# Side-chain replacements in a minibinder for a Paenibacillus protein

The binder covers a surface where a largely hydrophobic helical patch meets strands and loops rich in aspartate. The target is a nucleotidyltransferase domain-containing protein from Paenibacillus sp. GP183, and the 94-residue minibinder meets it through its second and third helices.

Target sequence: MLPQVVELTMNKLCCSLNRNTSNIESVYIYGSVALGDYIEGSSDIDFIAILREQPSISDIQAISAAHEEVENGIPNTDIMGAYLLINDLGKPGSEISSLLTYYNKQLHADGRGADINPITWWILKNHGIRIYGRALDVRFNLSDIED

Starting binder: SDEEDEEDLKELERLLKELKKKLSSGEDKFEEIAEILKKLAKILERIEERQERAARGGGEDLEAELIKRYLIRKAMRKQFLKLEDEYEEKKREQ

Here is the predicted structure of the unmutated complex.
């Protein structure tokens, strides 16, 4: 189902996140991986992580450390994604005040680089792949795919 | 429209190539680079807005085209983000 490199990378990320913080409710893959068009060496791995509550400074540091562990262990993948609250599901990124984004091997707390828009939610609803945590609320019509 | 998307994607590709060339030069043309970055951001936003409108239309025949356009935009946006970070790094080194 998932390409091996994607599964390895994202399982390591979810493991590292869970070791470093208790604030991660669930993680979903979207983008080319979810659409069946992932090209190793060219495509990024796109994810959305749902936080249980507003991230603290220590949460941000823990998330950054988790990504560093993954980047050090699996250096040949481009990981791109965002961290947002469950109450932010369906919102465009410009309306999410607590948005964290990850791209170019760096976590950003200022909303820079956000790719959270109605198309992203549509892709998540119809093709999203849950890789960690519990299924998202049906009211947002996000699809679930067994691990 | 399809014509507008194709024109925007061609201009996006042209500007990305120009930006990459200017960033790799030894010249301090930060004002020109910043202007190119602003144009790129506006074009990406315009493409995104058109794709959002198309997605609201639905239909499985249109879904494949929406997905294709989405993936192309994401690939170019990824390149834009890498070049934007290079610009910010070089600016900080002044």

Nothing here is measured in a lab: structures and outcomes alike are computer predictions. Each design is compared with the parent, the best design so far.

## R77Q and E88S

On binder helix 3, Arg77 hydrogen-bonds to the backbone of target Gly113 and Ala114, while Glu88 only grazes target Arg112. What follows when both become neutral?

Result: Computed binding drops sharply, and the binder cannot be placed reliably. Losing arginine's hydrogen bonds may matter, but neither replacement is tested alone.

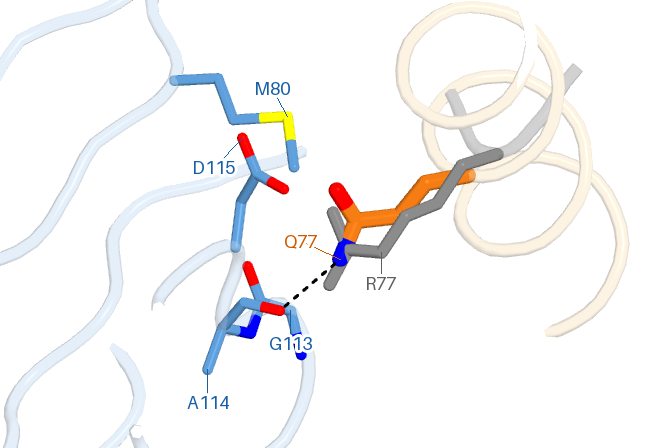
R77Q near target Gly113, Ala114 and Asp115, with the old side chain gray, the new one orange and the target blue. Dashes in these pictures mark polar contacts in a single prediction; a bond that most other predictions lack is treated as absent in the text.

## E48N and R56Y

On binder helix 2, Glu48 hydrogen-bonds to target Asn117, and Arg56 has no steady partner. How do an amide and a ring fare?

Result: Computed binding goes up, and this becomes the parent. Asn48 keeps the hydrogen bond, while Tyr56 lies against target Pro118 and Ile145. Covering these nonpolar residues plausibly helps, though either replacement could contribute.

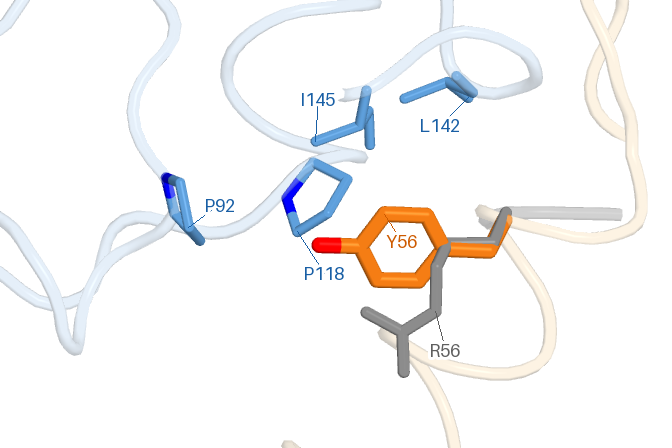
R56Y near target Pro118, Leu142 and Ile145.

## I67L and L71R

In binder helix 3, Ile67 rests on target Trp122, and Leu71 on target Leu35. What do an isomer and a charge do here?

Result: The design scores far below the parent. Leu67 gains target Leu35 and Ile123, and Arg71 forms a salt bridge with target Asp37. Arg71 also leaves Leu35, a possible cost, but these contacts do not explain so large a fall.

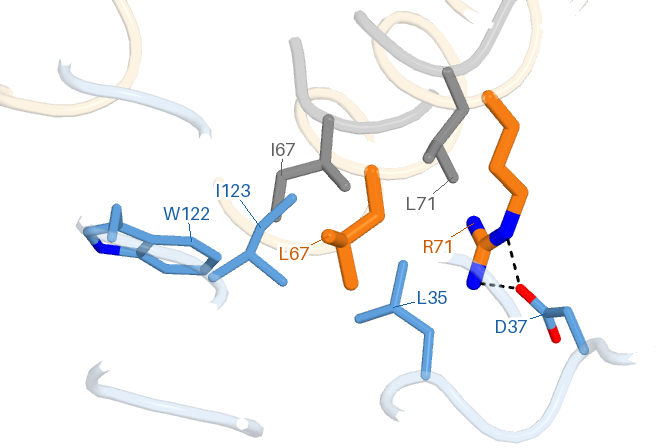
I67L and L71R near target Leu35, Asp37, Trp122 and Ile123.

## Q51E and D85Q

Binder Gln51, in helix 2, brushes target Ile119, while Asp85, in helix 3, hydrogen-bonds to target Asn104. What if amide and acid trade places?

Result: Computed binding rises, and both replacements are kept. Glu51 hydrogen-bonds to target Asn117 and leans on Ile119. The longer Gln85 keeps its bond to Asn104 and now packs against it too. A closer fit at either site could be responsible.

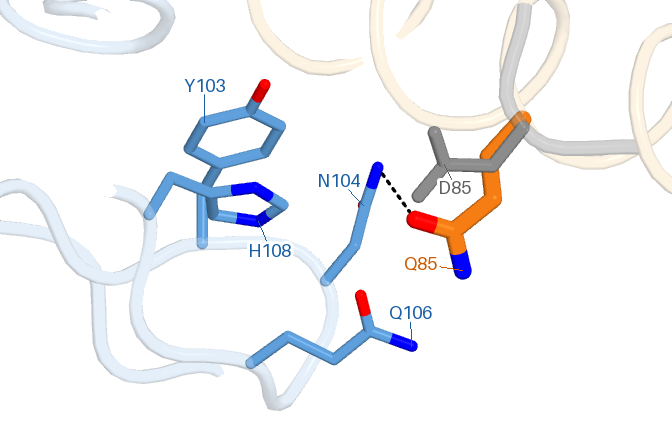
D85Q near target Tyr103, Asn104 and Gln106.

## I67V and R77F

Binder Ile67 touches target Trp122. Binder Arg77 lies on target Gly113 and Asp115, near the like-charged Arg112. How do valine and phenylalanine compare?

Result: Computed binding goes down steeply. Val67 has no steady contact, and the binder shifts, bringing Phe77 to target Pro118, Ile119 and Ile145. Salt bridges to target Asp46 and Asp78 vanish, suggesting that the new packing comes at the expense of the polar contacts.

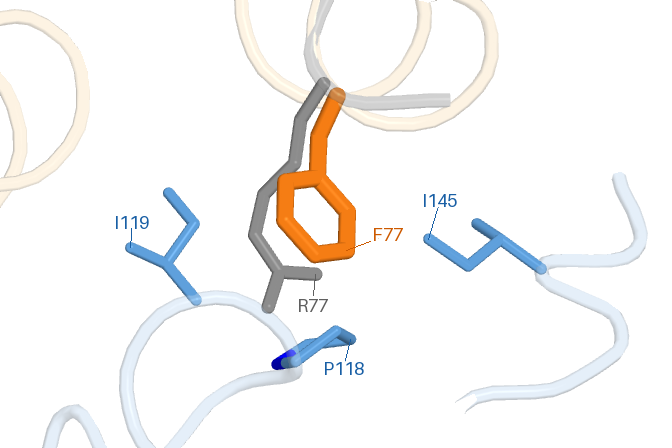
R77F with target Pro118, Ile119 and Ile145, the old binder overlaid on the new pose.

## D61T and Y70F

Binder Asp61, in a loop, skims target Trp122. Tyr70, in helix 3, sits against target Ile119 and Ile123 and hydrogen-bonds to Thr120. What is the effect of changing both?

Result: This design scores below the parent. Thr61 has no lasting contact. Phe70 still meets both isoleucines but lacks the hydroxyl for Thr120, which may account for the decline.

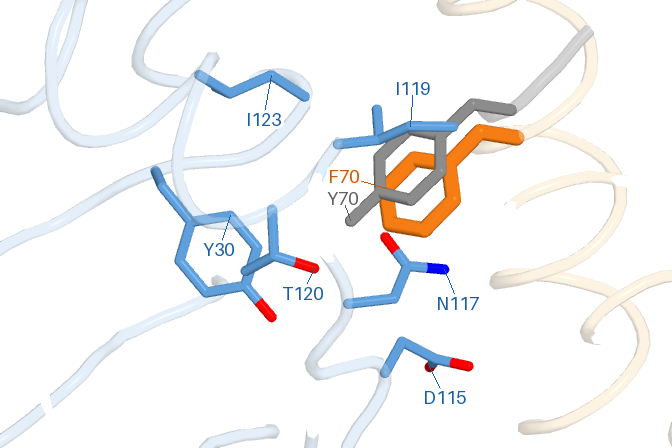
Y70F near target Ile119, Thr120 and Ile123.

## Y56R and R77F

Binder Tyr56 covers target Pro118, and binder Arg77 rests on target Gly113 and Asp115. What happens with arginine at 56 and a ring at 77?

Result: Computed binding falls a long way. No dependable pose emerges, so the new contacts and each replacement's share are unknown.

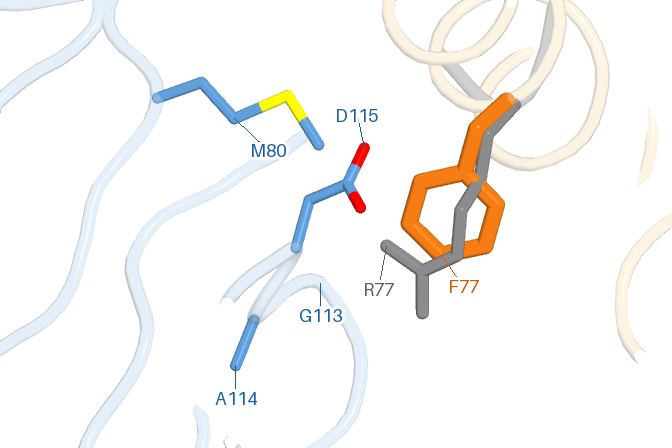
R77F overlaid on the parent's pose, near target Gly113, Ala114 and Asp115.

## K78Y and Q85K

Binder Lys78, in helix 3, lies along target Asp44 and Met80 and pairs with target Asp78. Binder Gln85 bonds to target Asn104. How do tyrosine and lysine serve?

Result: Computed binding goes down. Tyr78 keeps the same neighbors but trades the salt bridge for a hydrogen bond, while Lys85 bonds to the backbone of Asn104. The acidic surroundings may prefer a positive charge at 78.

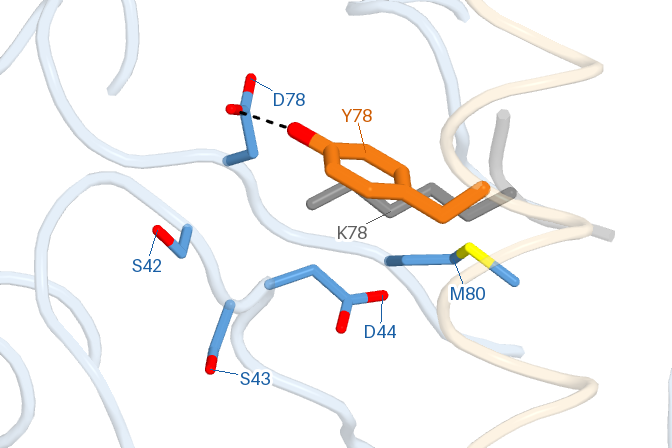
K78Y near target Asp44, Asp78 and Met80.

## K74N

Binder Lys74, in helix 3, hydrogen-bonds to target Tyr30 and forms a salt bridge with target Asp46. What does a short amide do in its place?

Result: The design scores far below the parent. Asn74 makes only glancing contact with target Asp46 and Asp115, and the binder moves. This lone replacement suggests that the site needs lysine's reach and charge.

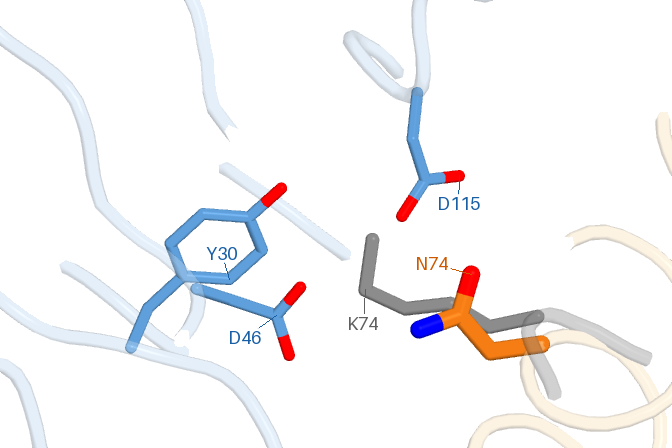
K74N near target Tyr30, Asp46 and Asp115.

## Y56V and R77D

Binder Tyr56 packs against target Pro118, and binder Arg77 against target Gly113 and Asp115. What comes of shrinking one and reversing the other's charge?

Result: Computed binding declines. Val56 touches target Asp147 instead of Pro118, and Asp77 finds no steady partner. A short acid probably suits the neighborhood of Asp115 poorly, though the lost ring may also count.

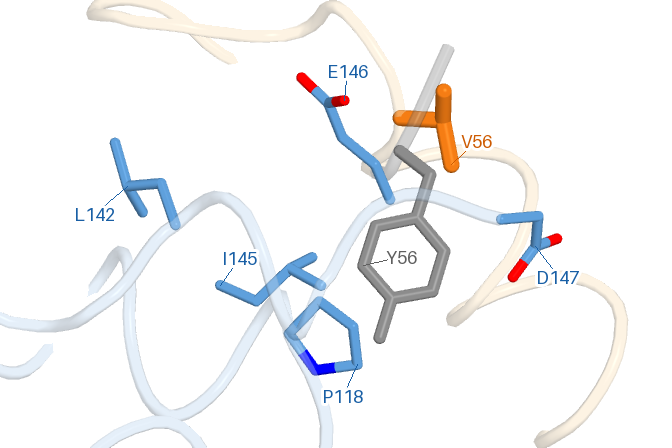
Y56V near target Pro118, Ile145 and Asp147.

## Y56V and K74Y

Binder Tyr56 meets target Pro118, while binder Lys74 engages target Tyr30 and Asp46. How does valine at 56 work with tyrosine at 74?

Result: There is a large drop in computed binding. Val56 touches target Pro118 and Trp122, and Tyr74 hydrogen-bonds to Tyr30 and Asp46. Neutral hydrogen bonds may be a poor substitute for the salt bridge, but the two replacements cannot be separated.

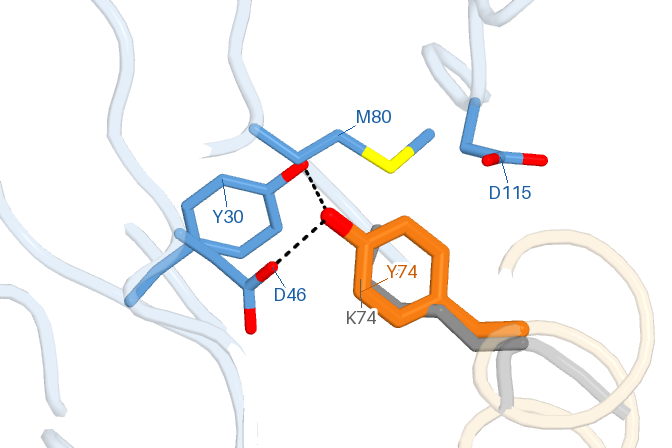
K74Y near target Tyr30, Asp46 and Asp115.

## N48Q

Binder Asn48 hydrogen-bonds to target Asn117. What does one more methylene change?

Result: The design scores above the parent and takes its place. Gln48 both bonds to Asn117 and packs against it. The binder resettles: its Ala55 and Tyr56 meet target Trp122, and Tyr56 bonds to the backbone of Pro118, while Glu51 releases Asn117. The longer amide seems to let helix 2 sit more favorably.

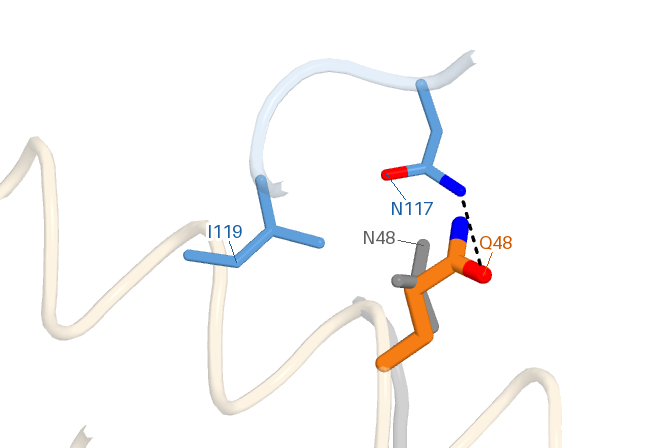
N48Q near target Asn117 and Ile119, the old binder overlaid on the new pose.

## K74M and R77K

In this parent, binder Lys74 pairs with target Asp46 and Asp115, and binder Arg77 bonds to the backbone of target Gly113 and Ala114. How do similarly shaped side chains fare?

Result: Computed binding goes down, and the pose changes. Met74 touches target Tyr30 and Asp115 but cannot form salt bridges. Lys77 pairs with Asp115 and bonds to Ala114, losing Gly113. Either loss could contribute.

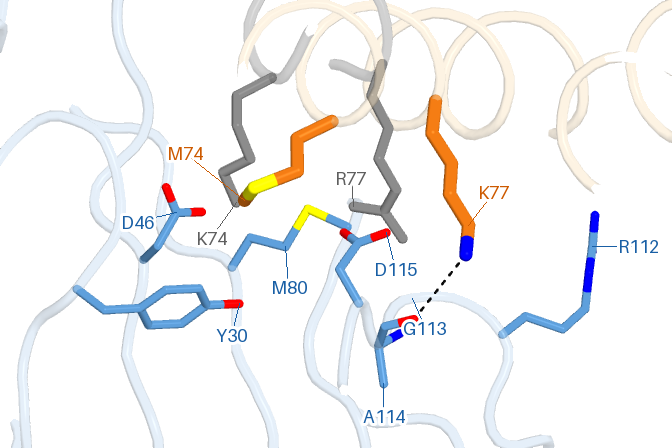
K74M and R77K near target Tyr30, Asp46, Gly113, Ala114 and Asp115.

## R77K

Binder Arg77 holds the backbone of target Gly113 and Ala114. What if lysine comes in with no other replacement?

Result: It scores below the parent. Lys77 forms a salt bridge with target Asp115 but loses the backbone bonds, and the binder shifts, pulling its Gln48 off target Asn117. Arginine's branched hydrogen-bond donors apparently offer more than charge alone.

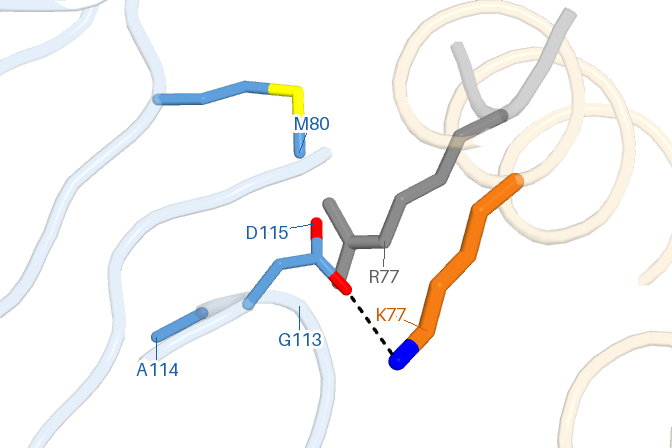
R77K near target Gly113, Ala114 and Asp115.

## K74F and R77F

Binder Lys74 pairs with target Asp46 and Asp115, and binder Arg77 bonds to the loop preceding Asp115. What do two aromatic rings do here?

Result: Computed binding decreases as the pose shifts. Phe74 contacts target Tyr30, Asp46 and Asp115, and Phe77 contacts target Met80, Gly113 and Asp115. The rings fill space but probably leave these polar groups short of partners.

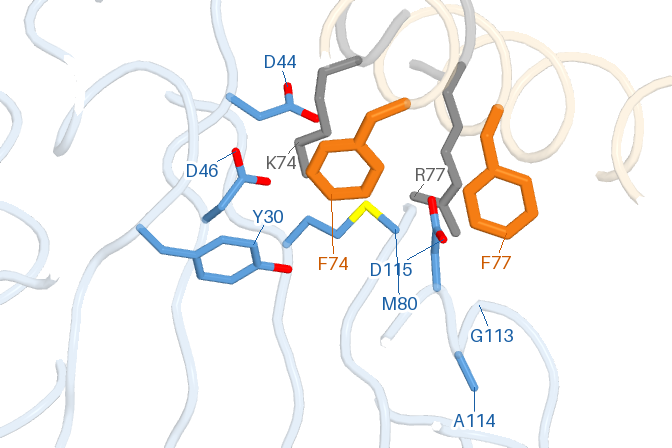
K74F and R77F near target Tyr30, Asp46, Met80 and Asp115.

## L71I and E88G

Binder Leu71 nestles against target Ser32, Leu35 and Asp37, and binder Glu88 now pairs with target Arg112. What follows from isoleucine and glycine?

Result: The design scores far below the parent, and the binder moves. Ile71 retains only Leu35, and Gly88 loses the salt bridge. Poorer packing, the missing charge or glycine's tendency to loosen helices could each play a part.

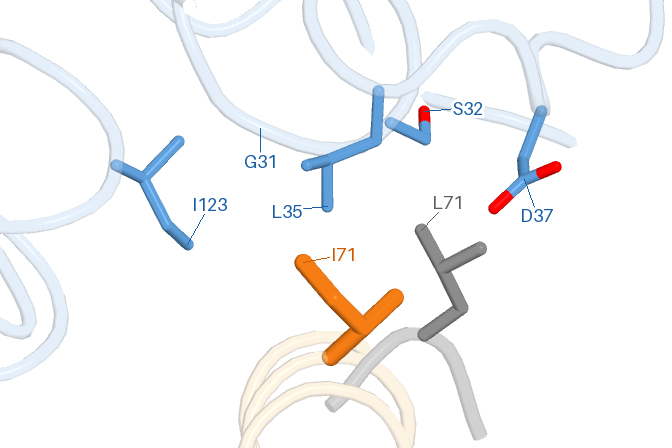
L71I near target Ser32, Leu35 and Asp37.

## The overall best design

The N48Q design is best, with a confidently predicted interface and computed binding far above the start. Relative to the starting binder, it carries E48Q, Q51E, R56Y and D85Q.

Final binder: SDEEDEEDLKELERLLKELKKKLSSGEDKFEEIAEILKKLAKILERIQEREERAAYGGGEDLEAELIKRYLIRKAMRKQFLKLEQEYEEKKREQ

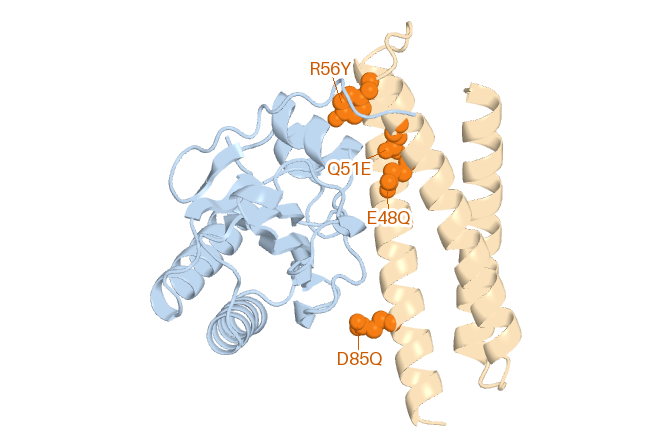
The final complex, with the target pale blue, the binder pale orange and side chains that differ from the start as orange spheres.

## What this target wants from a binder

The predictions favor long, basic side chains on helix 3: Lys74 for target Asp46 and Asp115, and Arg77 for the backbone of target Gly113 and Ala114. On helix 2, they favor glutamine at 48 against target Asn117. Single replacements support these three choices.

Paired replacements give less certain support to binder Tyr56 over target Pro118 and Trp122; Ile67, Tyr70 and Leu71 on the hydrophobic patch around target Leu35, Ile119 and Ile123; and Lys78 opposite target Asp78. At the edges, the favored design places Glu51 by target Ile119, Gln85 by target Asn104 and Glu88 by target Arg112.

The predictions argue against removing the positive charge at binder position 74 or replacing Arg77, even with lysine. Putting a charge at 71 or giving up the ring at 56 also looks risky, though neither is tested alone.